Side-chain changes in a nanobody designed against enamine/imine deaminase

Enamine/imine deaminase target (possibly one domain of the protein): MSQSNIQYPQDENTPTSHLPFSPCAVVGNLVFVSGQASVDASGKIIGDSFEGEFRRSIENLRAVLKTAGCDLQNIVQTRNYVRDDADLAEYNKLYAEYFQNPLPTRTTITNCLPSTIRYEVECIAVLPEAD

Starting nanobody (VHH) binder, 123 residues: QVKLEESGGGSVQAGGSLRLSCAASGHTDDALIGGWFRQVPGKEREGVARIVTGSGVTWYADSVRDRFTISQDNAKNTVYLQMNSLKLEDTAIYYCTLIYSDPRNRNSNLRVWGQGTQVTVSS

Computed backbone of the complex, before any changes:
Amino acid sequence: MSQSNIQYPQDENTPTSHLPFSPCAVVGNLVFVSGQASVDASGKIIGDSFEGEFRRSIENLRAVLKTAGCDLQNIVQTRNYVRDDADLAEYNKLYAEYFQNPLPTRTTITNCLPSTIRYEVECIAVLPEAD
Amino acid sequence: QVKLEESGGGSVQAGGSLRLSCAASGHTDDALIGGWFRQVPGKEREGVARIVTGSGVTWYADSVRDRFTISQDNAKNTVYLQMNSLKLEDTAIYYCTLIYSDPRNRNSNLRVWGQGTQVTVSS
């Protein structure tokens, strides 16, 4: 029997959630990562300035990527959710600290998050060079 | 920055077993994938086994599947290769390798290699 090479890695370093989703899925060399937001290890929302929430969300994204054996430089696409239009300039400035050339493909959507979170990010990555 | 040290190589008769160890030192916090390659002189280096440091997910070359087992002890920053049912064709220099994120180079992961340890299987 041929099960597709699909894995759902996780470890104690990724935030837990009571909601019905996997943190990531690995299909062959492709990694699909669920939206990450400003939460602590138990999945509790940690409100902060936009910068604080952005940085926490990215570190949570990194934690999930590491369970699959990759990190930010392996991302080929990000999808970004920014609650308030007023934060777009700061979002772009912070984003450039974490992503450098060659840049991943990117979508940004505004006005799509509940009042309790300012930023959320999901991504698709490709595992580091295989054999 | 990250340094790897292999041990456990040597000579063994066909059908025997060896266990290789690879200890990592330096800035290992960003380790992603540990693994083993081997090289027969005059041939290209080939992948043998790998393990994702975070989740423990593994991969094996077809030639060693079911005979070799890769494992890790993250508290000791060490990756192991248990080699059972060794065959003459397993004779090679075995290199451990680590892929890690370098905070100073966000555009690529870095790969480091150990010095190599000889495994010789005799009839």

The site centred on target residues Lys66 to Asn74, spanning two helical segments and the loop between them, and extended to Gln100 and the C-terminal tail. Residues are numbered sequentially along each chain, without an antibody numbering scheme. All structures and binding effects were computed rather than measured. Each trial was compared with the parent sequence, meaning the best design up to that point.

In trial 1, adding S55R to CDR2 was predicted to weaken binding. Binder Ser55 had rested against target Thr67 and hydrogen-bonded to its backbone, whereas the variant could not be placed reliably. Arginine was probably too long to keep this close contact.

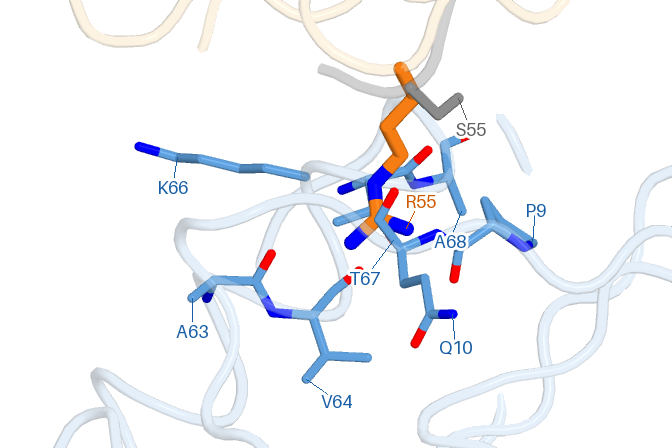
S55R, laid onto the parent pose near target Lys66, Thr67 and Ala68, with the old side chain gray, the new one orange and target residues blue. Here and below, any dashes link polar atoms that lie close in one sampled model; the text counts only contacts that most of the models share.

In trial 2, predicted binding by the CDR3 variant S101I trailed that of the parent sequence. Binder Ser101 had hydrogen-bonded to target Asp71 and Gln73. Isoleucine has no hydroxyl to offer these polar partners, which may explain why no dependable binding geometry emerged.

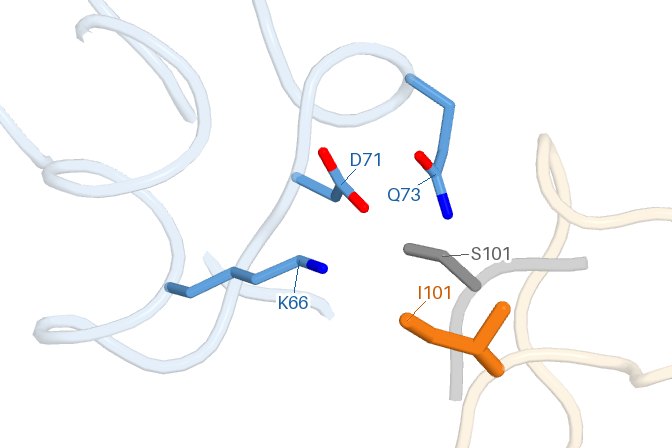
S101I with target Lys66, Asp71 and Gln73.

In trial 3, D102S in CDR3 was expected to leave binding about unchanged, and it was not kept. Binder Asp102 had only grazed target Gln73, and serine made no lasting contact, suggesting a peripheral position.

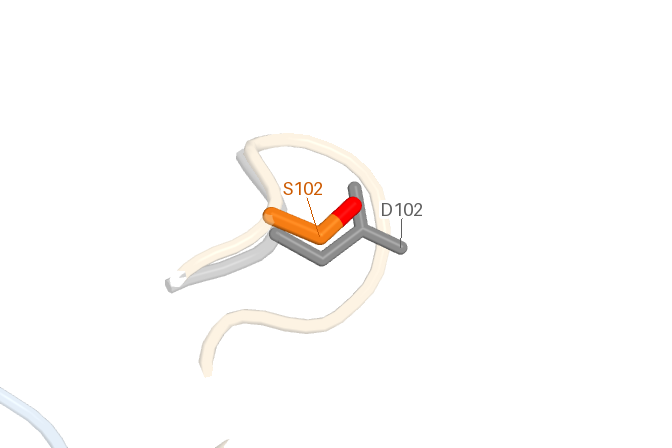
D102S, with no target residue close enough to be drawn.

Trial 4 set N109D, in CDR3, against the parent sequence, and modelled binding was weaker. Binder Asn109 had lain against target Gln73 and hydrogen-bonded to Asn74; with aspartate, the placement of the nanobody became uncertain. Aspartate is similar in size but replaces a hydrogen-bond donor with a negative charge.

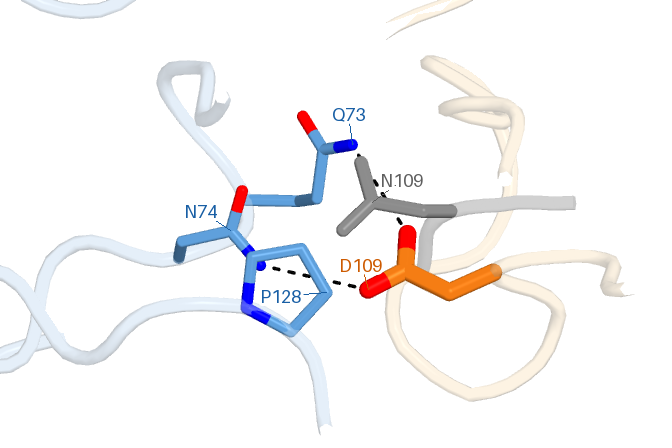
N109D with target Gln73, Asn74 and Pro128.

In trial 5, introducing N109S was predicted to loosen binding, again without a trustworthy model of the complex. Serine is neutral but shorter, so charge alone could not account for both results. The contact with target Gln73 and Asn74 appeared to need both the reach and the amide of asparagine.

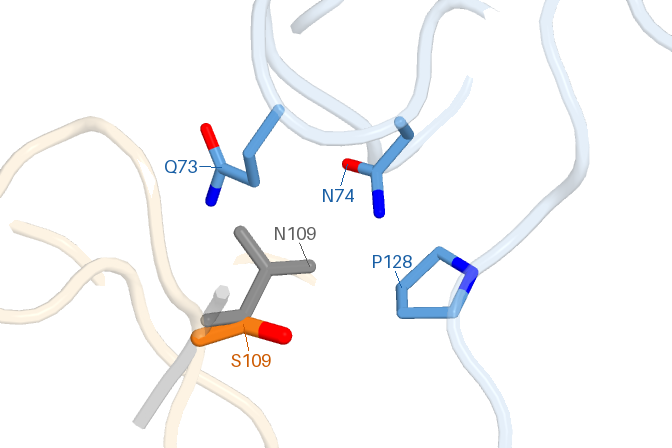
N109S with target Gln73, Asn74 and Pro128.

In trial 6, computed binding by the CDR2 variant G54R surpassed that of the parent sequence. Binder Gly54 had only skimmed target Asp11 and Lys66. Arginine lay against both, reached Thr67 and formed a salt bridge with Asp11. The added surface and charge pairing apparently outweighed any repulsion from Lys66. G54R was carried forward.

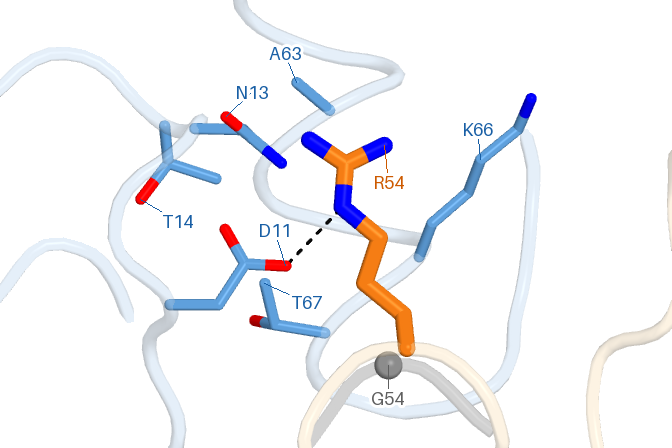
G54R with target Asp11, Lys66 and Thr67.

In trial 7, L32Q+R50L, in CDR1 and CDR2 respectively, was expected to weaken binding. Binder Leu32 had covered target Gly69 and Cys70; glutamine stayed against Gly69 and hydrogen-bonded to its backbone and to Gln73 and Asn74. Binder Arg50 had touched target Ala130, but leucine did not. The nanobody shifted, bringing its Arg106 near the like charge of target Arg62 and breaking the hydrogen bond from its Ser101 to target Asp71. The new hydrogen bonds evidently did not compensate, although neither change could be blamed individually.

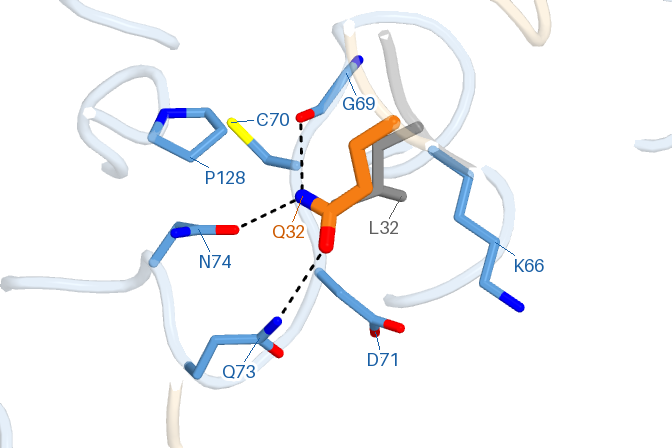
L32Q with target Gly69, Cys70, Gln73 and Asn74.

Trial 8 compared R111I, in CDR3, with the parent sequence, and predicted binding was stronger. Binder Arg111 had hydrogen-bonded to the backbone of target Glu129, whereas isoleucine sat against Ala130. Binder Thr97 also gained contact with Ala130, and binder Ile99 with Glu129. A compact nonpolar side chain seemed to let the tail settle against this part of CDR3. R111I was retained.

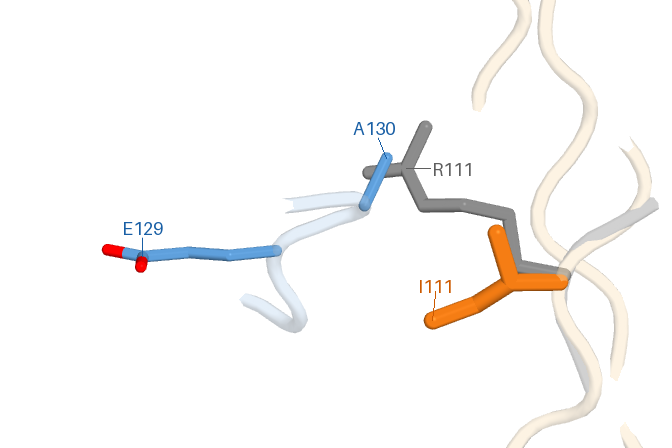
R111I with target Glu129 and Ala130.

In trial 9, adding I99K to CDR3 was predicted to make binding much weaker. Binder Ile99 had spanned target Pro128, Glu129 and Ala130, while lysine offered only a hydrogen bond to the Glu129 backbone. Binder Ile33 and Asn109 lost Pro128, and Thr97 lost Ala130. Despite the acidic residues in the tail, nonpolar contact appeared more valuable here than positive charge.

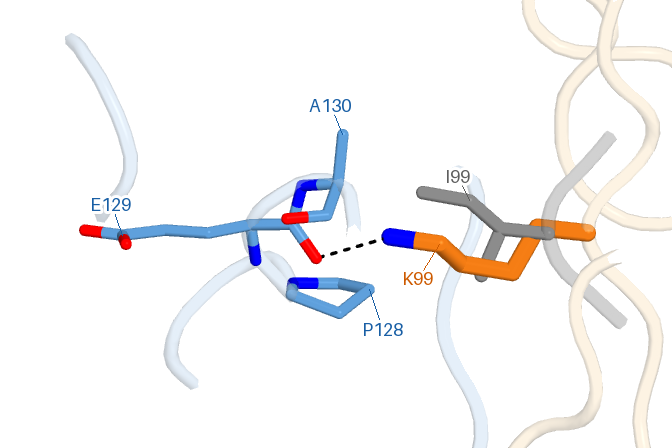
I99K with target Pro128, Glu129 and Ala130.

In trial 10, modelled binding by the I111M variant fell far behind that of the parent sequence. Methionine still touched target Ala130, but binder Thr97 and Ile99 no longer did, and Ile99 also lost Glu129. Hydrophobicity alone was thus insufficient. Branched isoleucine probably supported the neighbouring contacts better than the longer, more flexible methionine or arginine.

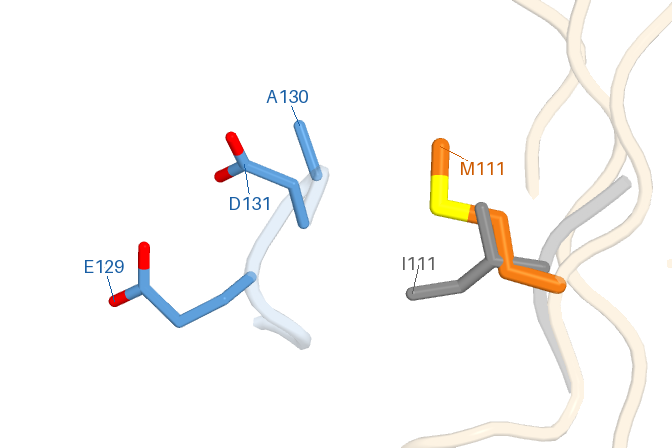
I111M with target Glu129, Ala130 and Asp131.

In trial 11, I33F in CDR1 was expected to weaken binding greatly. Binder Ile33 had bridged target Gly69 and Pro128, and phenylalanine kept only Pro128. Binder Trp59 and Arg65 also parted from target Gln3, and binder Thr97 from Ala130. The ring may have been too bulky for the space between loop and tail.

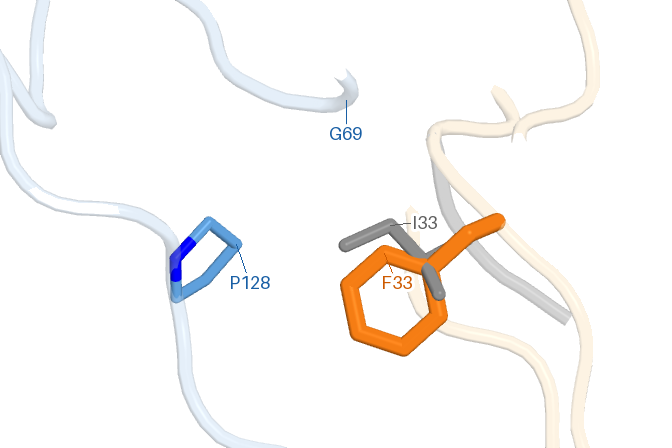
I33F with target Gly69 and Pro128.

Trial 12 set T97A, in CDR3, against the parent sequence, and computed binding was far weaker. Binder Thr97 had met target Ala130, which the shorter alanine did not, and binder Ile99 lost Glu129. A new contact between binder Asn107 and target Gln100 did not offset this. Threonine probably helped to seat the tail.

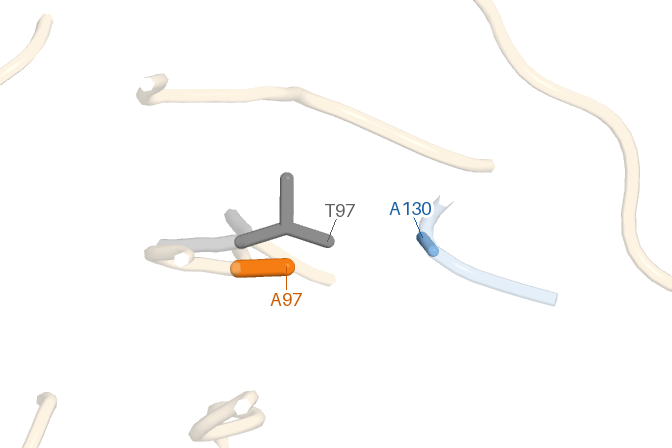
T97A with target Ala130.

In trial 13, adding Y100L+N107S to CDR3 was predicted to tighten binding. Binder Tyr100 had made no persistent contact, and leucine only brushed target Gln73. At binder position 107, serine, like asparagine, lay at the fringe of target Gln73, Gln100 and Asn101. Elsewhere, binder Ser101 settled against target Asp71 and the Ser108 backbone hydrogen-bonded to target Gln73, while links to target Gln3 and Gln7 were lost. The changed residues' own contacts did not explain the gain, which may have been indirect and could not be assigned to either alone. Both were carried forward.

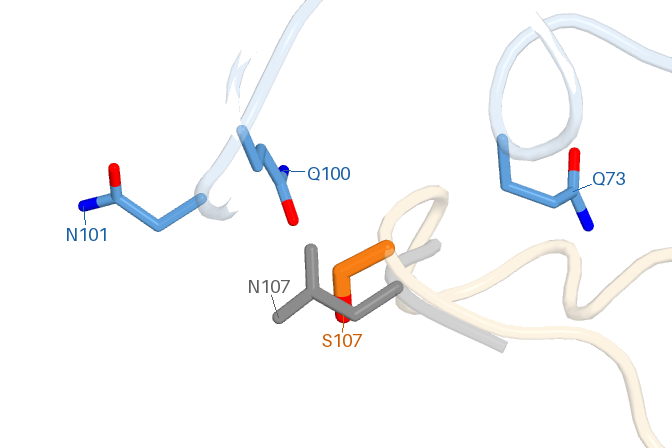
N107S with target Gln73, Gln100 and Asn101.

In trial 14, predicted binding by the CDR1 variant L32Y trailed far behind that of the parent sequence. Binder Leu32 had fitted against target Gly69 and Cys70, but tyrosine left the complex without a well-defined arrangement. This loop probably suited a moderate aliphatic side chain better than a large aromatic one.

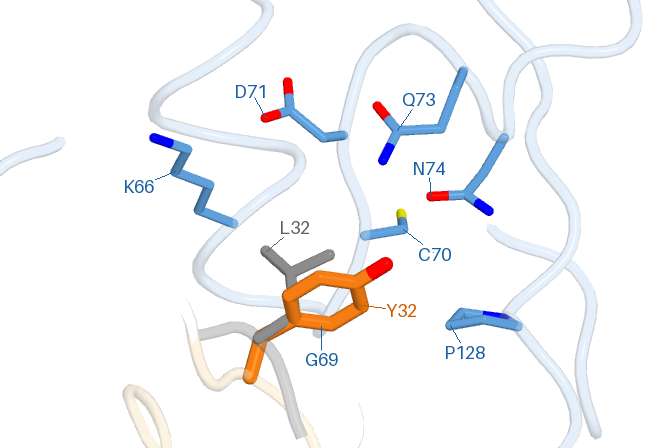
L32Y with target Gly69, Cys70 and Asp71.

In trial 15, I99R was expected to weaken binding sharply. Arginine kept the isoleucine's contact with target Pro128 and hydrogen-bonded to the Glu129 backbone, but lost Ala130. As with lysine, binder Ile33 lost Pro128 and Thr97 lost Ala130, reinforcing the inference that a long, charged side chain unsettled this cluster.

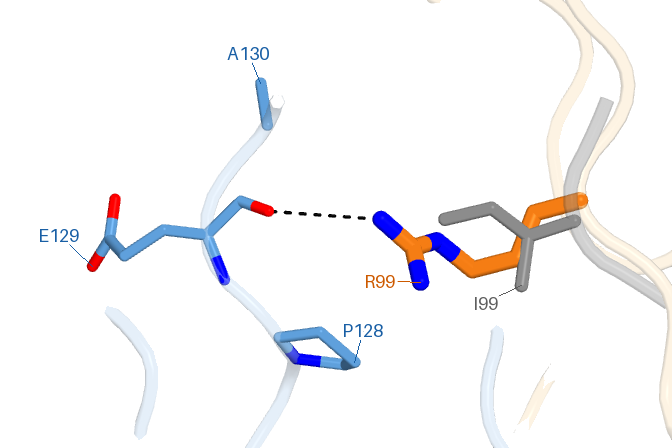
I99R with target Pro128, Glu129 and Ala130.

Trial 16 compared I33V+S107F, in CDR1 and CDR3 respectively, with the parent sequence, and modelled binding was roughly equivalent. Binder Val33 kept target Gly69 but lost Pro128. Binder Phe107 lay against target Tyr98, Phe99 and Gln100, where serine had made only glancing contacts, and binder Ser101 fitted less closely against target Asp71. Gains and losses may have cancelled, but the changes were not tested separately. Neither was kept.

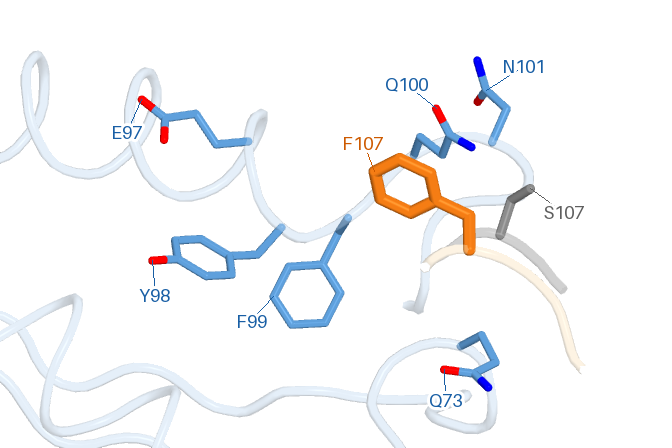
S107F with target Tyr98, Phe99 and Gln100.

The best design came from trial 13 and carried G54R+Y100L+N107S+R111I. Its interface was modelled with confidence, and it was predicted to bind far better than the starting nanobody.

Final binder sequence: QVKLEESGGGSVQAGGSLRLSCAASGHTDDALIGGWFRQVPGKEREGVARIVTRSGVTWYADSVRDRFTISQDNAKNTVYLQMNSLKLEDTAIYYCTLILSDPRNRSSNLIVWGQGTQVTVSS

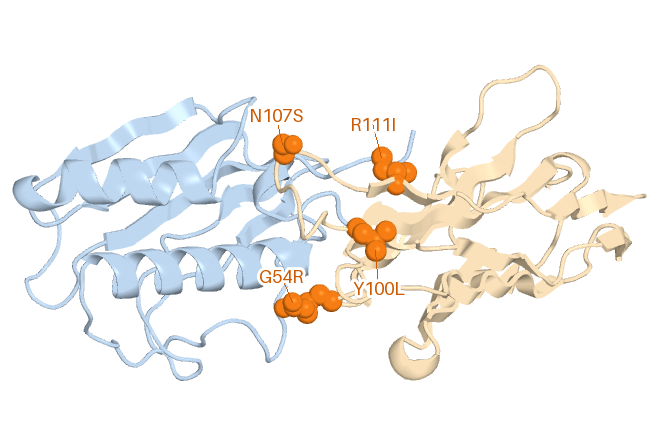
The final complex, with the target pale blue, the binder pale orange and side chains that differ from the start shown as orange spheres.

Overall, the predictions favored compact, branched side chains against the target's tail from Pro128 to Ala130, supplied by binder Thr97, Ile99 and Ile111. They favored aliphatic Leu32 and Ile33 over the target's Gly69 loop, and a long, positively charged Arg54 reaching target Asp11. Short, neutral polar residues were preferred at the hydrogen-bonding positions: binder Ser55 for the backbone of target Thr67, Ser101 for Asp71, and Asn109 for Asn74. Binder position 102 tolerated serine, while Leu100 and Ser107 were supported only as a pair. The predictions disfavored aromatic rings at binder positions 32 and 33, positive charge at 55 or 99, long flexible chains at 111, truncation at 97, and loss of the hydroxyl at 101 or the amide at 109.